Design review of a nanobody against an Aeromonas DUF2787 domain-containing protein

Target, the DUF2787 domain-containing protein: MTPSKPLQALFTKIIGSYPDATALTLNFRSPDYSADTGGYRPVEIRLEKRAGSWGMAYVTEFTYLGGELVKDLDFDFNAGLASQLWCGERPLATTMDLYRLWERNFLDYHRMEVYRLKITPE

Starting nanobody, numbered sequentially along the chain: DVQLVESGGGLVQPGGSLRLSCAASGRTFIIDRMGWFRQAPGKEREFIGAILLIDGSTYYALSEKGRFTISRDNSKNTLYLQMNSLRPEDTAVYYCAALTFLLLPPDDRTYWGQGTLVTVSS

Structure prediction before any mutation:
Amino acid sequence: MTPSKPLQALFTKIIGSYPDATALTLNFRSPDYSADTGGYRPVEIRLEKRAGSWGMAYVTEFTYLGGELVKDLDFDFNAGLASQLWCGERPLATTMDLYRLWERNFLDYHRMEVYRLKITPE
Amino acid sequence: DVQLVESGGGLVQPGGSLRLSCAASGRTFIIDRMGWFRQAPGKEREFIGAILLIDGSTYYALSEKGRFTISRDNSKNTLYLQMNSLRPEDTAVYYCAALTFLLLPPDDRTYWGQGTLVTVSS
């Protein structure tokens, strides 16, 4: 499962700012998101450098459950698994349509500048 | 918005059975998943199980040995929890919850009912 060209371009720009890093954790958060009102859910994306090449390790989207942020949608590219809150895990390969829809919406929201981005290099 | 109302709680003797109902009203077309939780006095809220509305797939926490069954009446927007072989430790307030589709922008929030008390005692 390969990121779209716009998502690849975003990653390339971020990676270029961290030449010494071998992993990057990207946290996209909307300041208006709350348990009471909802809004644009937080997204965490982890990028890892392996054998000189960068790839996605995981993509996680969170939701509030009883006042606590929990993982809702999780694509684990290293394990080849995807999951949704309450629904267990299934093979990542069976979730291509869901991933593409998530990616399209995420990129739209990013272009709308709804997120503040925090980058944690390693 | 979505409203959830639980009913069917009450006093039941050990070994008895009880069926809880959760009626959903309002913008119910936005609901993707519904689930049952319980909270015993002095304890954290515990996940019981959930149903995915698109195909009726059910998922249960590992805690109990098939004593509880989740079902749904598609025509009435009503979720059920059938509880059999009840024990005093099943005494709790039982909650219905609903999650909306992940991909509705902006995302709404988790919806909870007010709860219905189940007491299992001689």
């Amino acid at each position: 499962m390969t990121p779209s060209k716009p998502l690849q371009a975003l990653f390339t720009k971020i990676i270029g700012s961290y030449p010494d890093a071998t992993a990057l954790t990207l946290n996209f958060r909307s300041p208006d998101y709350s348990a009471d009102t909802g809004g644009y859910r937080p997204v965490e994306i982890r990028l890892e450098k392996r054998a000189g090449s960068w790839g996605m390790a995981y993509v996680t989207e969170f939701t509030y459950l009883g006042g606590e942020l929990v993982k809702d949608l999780d694509f684990d590219f290293n394990a080849g698994l995807a999951s949704q809150l309450w629904c267990g895990e299934r093979p990542l390969a069976t979730t291509m349509d869901l991933y593409r829809l998530w990616e399209r919406n995420f990129l739209d929201y990013h272009r709308m500048e709804v997120y503040r981005l925090k980058i944690t290099p390693e | 918005d979505v409203q959830l109302v639980e009913s069917g709680g009450g006093l039941v003797q050990p070994g008895g059975s009880l069926r809880l109902s959760c009626a959903a009203s309002g913008r119910t077309f936005i609901i993707d998943r519904m689930g049952w939780f319980r909270q015993a006095p002095g304890k954290e809220r515990e996940f019981i199980g959930a149903i995915l509305l698109i195909d009726g797939s059910t998922y249960y926490a590992l805690s109990e040995k098939g004593r509880f069954t989740i079902s749904r009446d598609n025509s009435k927007n009503t979720l059920y929890l059938q509880m059999n072989s009840l024990r005093p430790e099943d005494t709790a307030v039982y909650y219905c919850a609903a999650l909306t589709f992940l991909l509705l922008p902006p995302d709404d929030r988790t919806y909870w009912g007010q709860g219905t008390l189940v007491t299992v005692s001689s």

All structures and effects on binding described here are computed predictions, not measurements.

The first design is L103F/T110D, in the binder's CDR3. L103 rests against target L101 and hydrogen-bonds through its backbone to target N105, while T110 hydrogen-bonds to the backbone of target Y64. Compared with the starting nanobody, the pair is predicted to enhance affinity greatly. F103 packs among target L98, L101, W102 and N105, and D110 contacts target L65 and hydrogen-bonds to the G66 backbone. The ring may fill a mostly hydrophobic patch better, though either substitution could be responsible. This design becomes the parent.

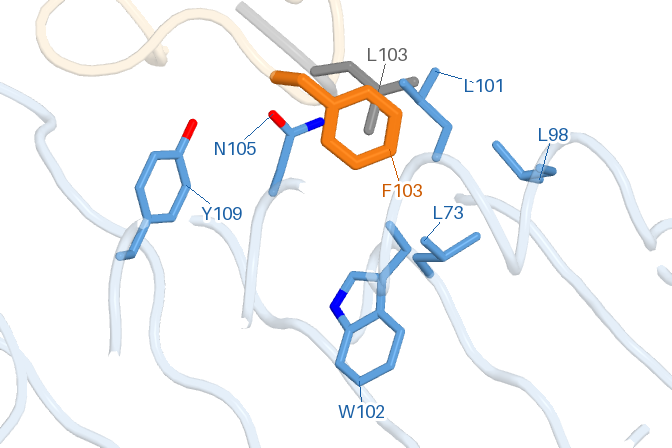
L103F near target L98, L101, W102 and N105, with the old side chain gray, the new one orange and target residues blue. Each close-up shows one of several predicted models, with close polar atoms joined by dashes; the description keeps to bonds found in a majority of the models.

T100G removes a CDR3 side chain that has no consistent contact with the target. Compared with the parent, it produces about equivalent predicted binding. The G100 backbone hydrogen-bonds to target R41, apparently for little net benefit, and the parent is unchanged.

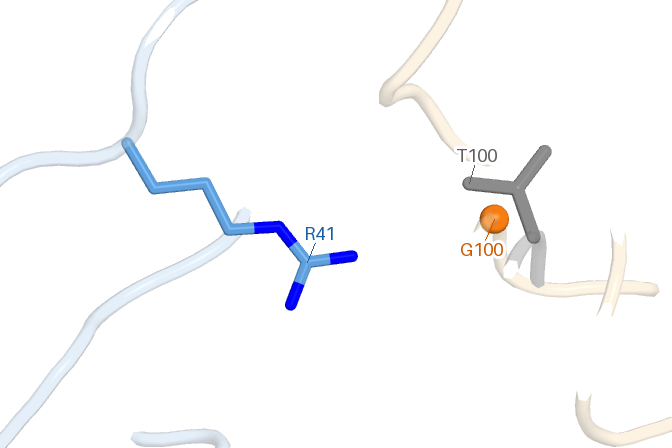
T100G beside target R41.

G35R/P105M changes a CDR1 glycine that grazes target W86 and a CDR3 proline lying against target Y40 and Y109. In the model, the pair lowers affinity sharply, and it is dropped. The binder cannot be placed reliably, so its new contacts are unknown. Arginine may crowd target W86, or losing proline may loosen the loop.

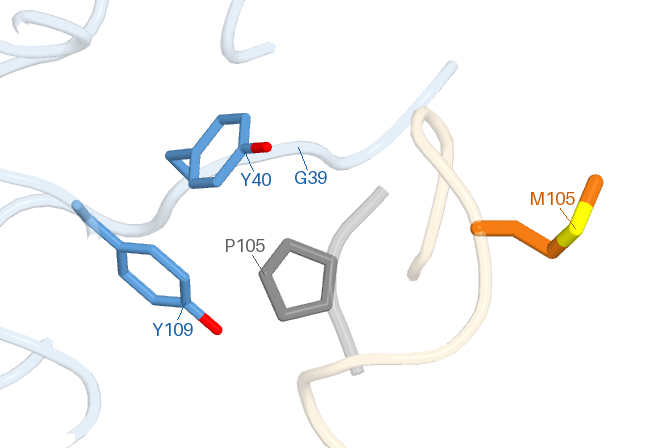
P105M laid onto the parent's pose, with target G39, Y40 and Y109.

T100G/L102R pairs the glycine substitution with a change to a CDR3 leucine that contacts target L73. This variant gains predicted affinity and becomes the parent. R102 keeps the L73 contact, forms salt bridges with target E61 and D72, and hydrogen-bonds to target Q84, while G100 only brushes target R41. Since T100G alone is neutral, arginine probably supplies the gain, with its acidic partners outweighing the nearby positive charge of target R41.

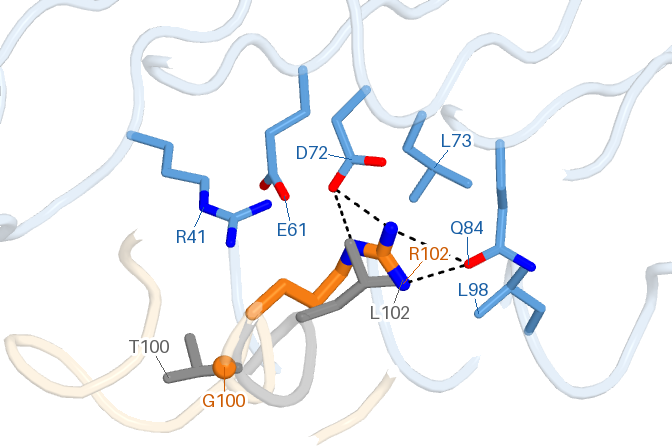
T100G/L102R with target R41, E61, D72, L73 and Q84.

A98L enlarges a CDR3 alanine in marginal contact with target W86. According to the structural model, it greatly decreases binding, and the parent stands. The leucine finds no steady partner and the pose shifts, with binder R33 and A50 losing their packing against target W86. The bulk probably disturbs how the binder seats around that tryptophan.

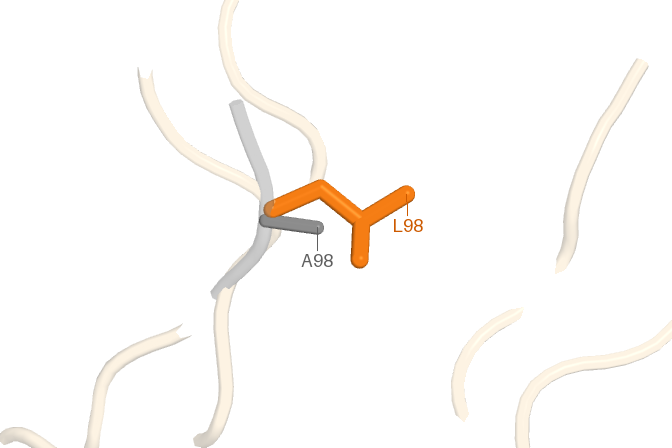
A98L, with the parent laid onto the variant's pose.

In A50F/D108L, the CDR2 alanine being replaced sits against target W86, and the CDR3 aspartate holds target R41 through packing, a salt bridge and a backbone hydrogen bond. Predicted binding goes down steeply, and neither substitution is kept. No dependable pose emerges. Phenylalanine may leave too little room for target W86, or leucine may be a poor neighbor for the charged R41.

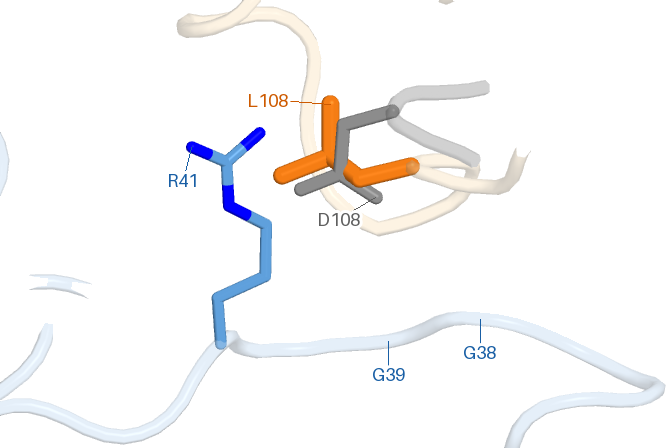
D108L with target G38, G39 and R41.

R33Y replaces a CDR1 arginine that forms a salt bridge with target D72, hydrogen-bonds to the target L85 backbone and lies against target W86. It is predicted to reduce affinity severely, so arginine stays. The model gives no trustworthy arrangement for the complex, but tyrosine cannot supply the positive charge that pairs with D72, a plausible cause of the loss.

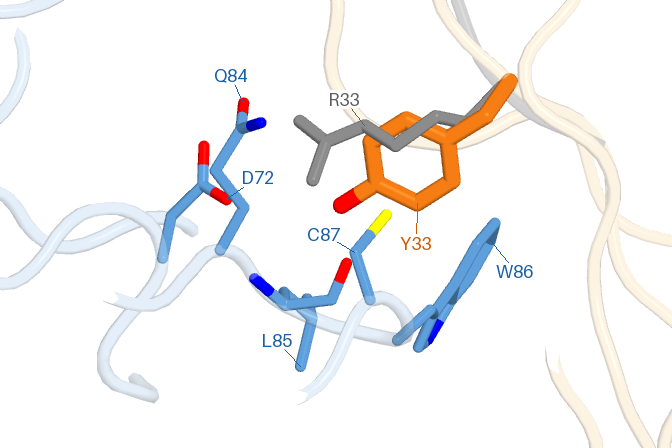
R33Y laid onto the parent's pose, with target D72, Q84, L85, W86 and C87.

R102T/D108F removes the binder arginine paired with target E61 and D72 and the aspartate paired with target R41. Relative to the parent, it produces looser predicted binding and is set aside. T102 hydrogen-bonds to target R41 and D72 and still contacts L73, while F108 only skims target G38, G39 and R41. The new hydrogen bonds may not make up for the arginine's salt bridges, although the substitutions are not separated here.

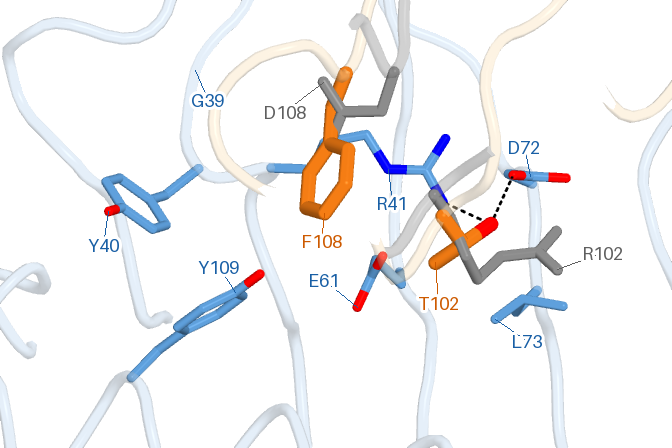
R102T/D108F with target G39, R41, E61, D72 and L73.

D108S changes only the aspartate that pairs with target R41. This substitution raises the binder's predicted affinity and is carried forward. S108 hydrogen-bonds to R41, binder R102 now packs against that same residue, and binder P105 gains a backbone-to-backbone hydrogen bond with target G39. The salt bridge thus appears dispensable, and a small, neutral polar side chain may let CDR3 settle closer to the target loop.

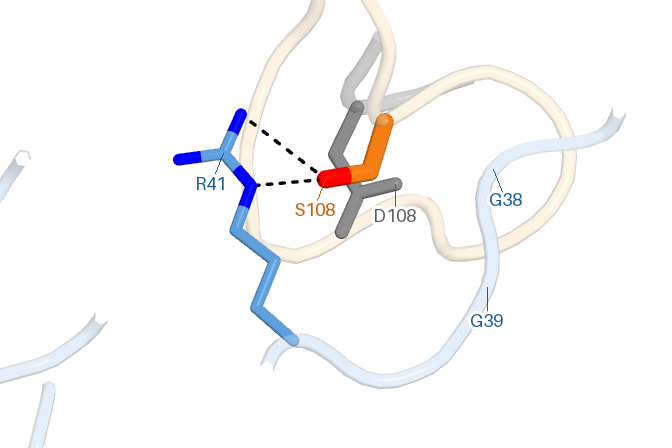
D108S with target G38, G39 and R41.

R33Q/R102Y replaces the binder arginines that share target D72, with R102 also reaching target E61. The variant loses a great deal of predicted affinity and is discarded. Q33 hydrogen-bonds to target D72 and the W86 backbone. Y102 packs broadly and hydrogen-bonds to the backbones of target L98 and W102. Even extensive neutral contacts seem unable to replace charge pairing at this acidic patch.

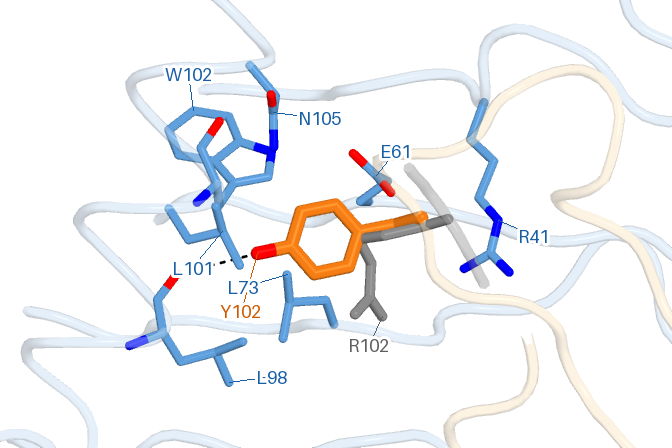
R102Y with target R41, E61, L73, L98 and W102.

Y59E alters a CDR2 tyrosine that leans on target C87. Modelled binding goes down, so tyrosine is retained. E59 contacts target W86 instead, while binder R102 and R109 lose their packing on target R41 and D36, respectively. A carboxylate probably suits this nonpolar spot less well than an aromatic ring does.

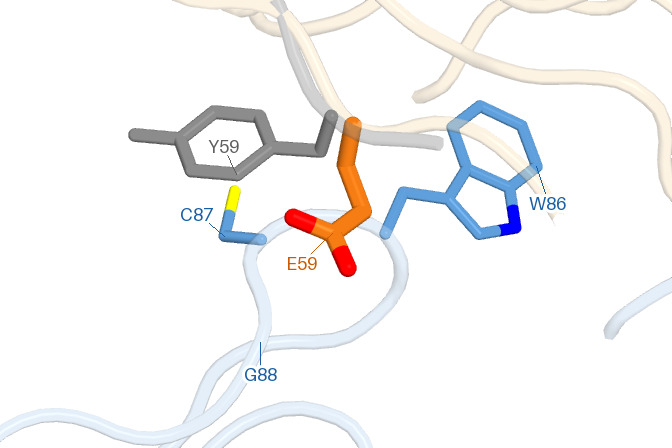
Y59E with target W86, C87 and G88.

R102L/D110T restores the starting residues at both positions. In the parent, R102 forms salt bridges with target E61 and D72, and D110 engages target L65 and G66. According to the model, the reversal greatly decreases binding, and it is not adopted. L102 contacts only target L73, T110 returns to the target Y64 backbone, and binder G100 and S108 lose their hydrogen bonds to target R41. This fits a preference for positive charge at binder position 102, though position 110 may contribute.

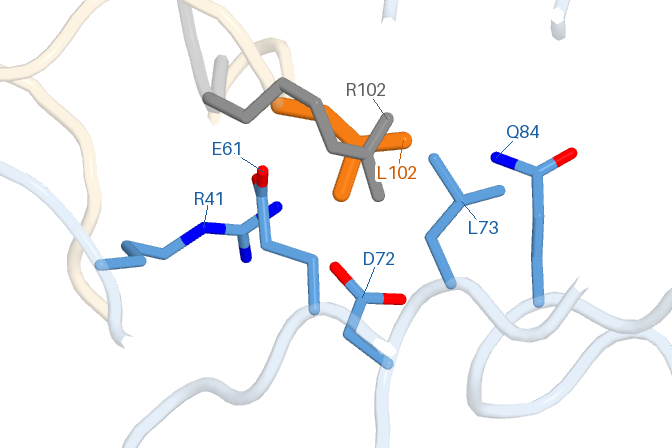
R102L with target R41, E61, D72, L73 and Q84.

S108T/R109A changes the serine bonded to target R41 and a CDR3 arginine that lies along target D36 and G38, hydrogen-bonding to the D36 backbone. The pair is predicted to reduce affinity greatly, and the parent stays. T108 makes only glancing contact with target A35 through G38, A109 touches target Y64, and binder P105 loses its backbone bond to target G39. Lost hydrogen bonds along this target loop are a likely cause, and either substitution could be behind the drop.

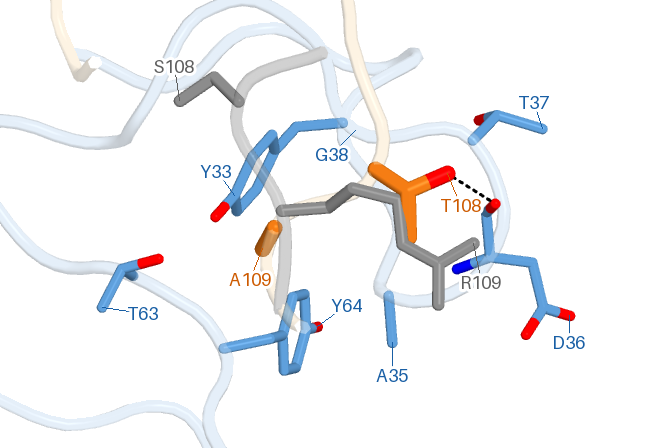
S108T/R109A with target A35, D36, T37, G38 and Y64.

L99F/P105Y puts aromatic rings in place of a CDR3 leucine against target W86 and the proline against target G39 and Y40. It produces looser predicted binding than the parent and is not kept. F99 still contacts W86, but Y105 has no stable partner, the pose shifts, and binder R102 loses its salt bridge to target E61. Proline may help hold CDR3 in shape, although the larger residue at 99 could also move the binder.

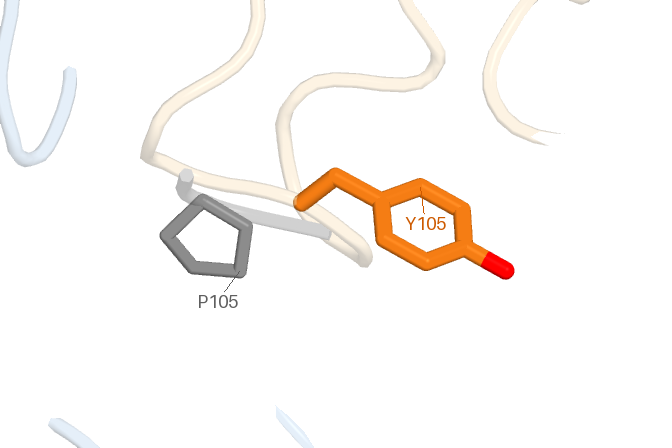
P105Y, with the parent laid onto the variant's pose.

L99I/F101N changes the same leucine on target W86 and a CDR3 phenylalanine that scarcely reaches target R41. Together they raise predicted affinity, and both are kept. I99 and N101 touch much the same things as their predecessors, so their own contacts do not explain the gain. Binder R102 adds packing against target E61 and a backbone hydrogen bond to target Y109, which may reflect a small adjustment of the loop.

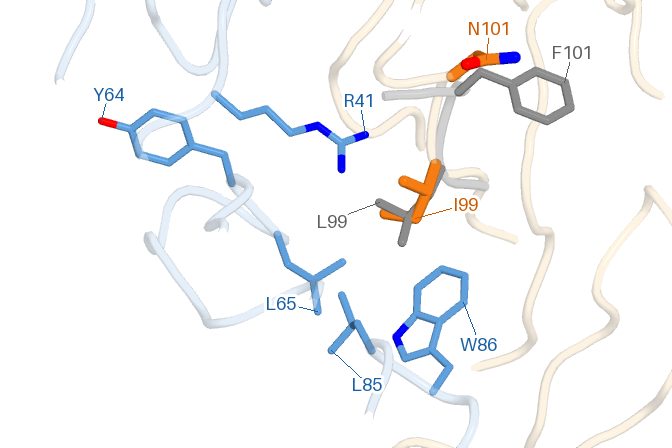
L99I/F101N with target R41, Y64, L65, L85 and W86.

The best design overall carries L99I/T100G/F101N/L102R/L103F/D108S/T110D. It is predicted to bind far better than the starting nanobody, and its interface is modelled with confidence.

Final sequence: DVQLVESGGGLVQPGGSLRLSCAASGRTFIIDRMGWFRQAPGKEREFIGAILLIDGSTYYALSEKGRFTISRDNSKNTLYLQMNSLRPEDTAVYYCAAIGNRFLPPDSRDYWGQGTLVTVSS

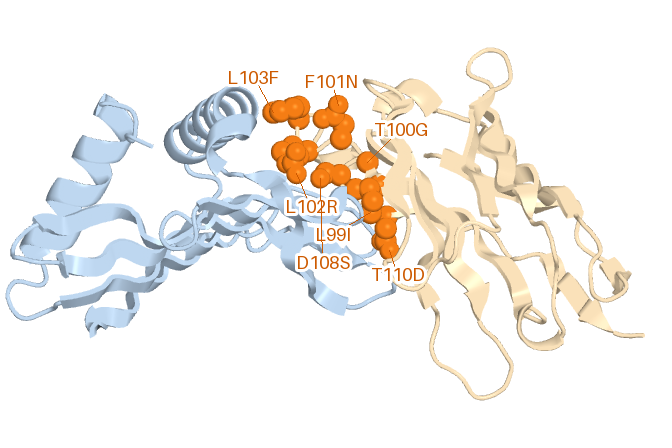
The whole final complex, with the target pale blue, the binder pale orange and side chains that differ from the start as orange spheres.

The predictions favor arginine at binder positions 33 and 102, where both pair with target D72 and R102 also pairs with target E61. Every design that removes either one fares worse. They also favor a snug nonpolar pocket for target W86, lined by binder F37, F47, A50, A97 and I99, with binder Y59 against target C87.

Along the target loop from D36 to R41, the favored binder offers hydrogen bonds from the backbones of G100 and P105, a small polar serine at 108 and an arginine at 109. An aromatic F103 against target L101 and N105, and D110 with W112 against target L65 and G66, complete the interface. Binder I99, N101, F103 and D110 arrive in pairs, so their individual value remains uncertain.

The predictions argue against leucine at binder position 98 and glutamate at 59. On the weaker evidence of paired substitutions, they also discourage bulky residues at 35, 50 and 108, and the loss of P105 or R109.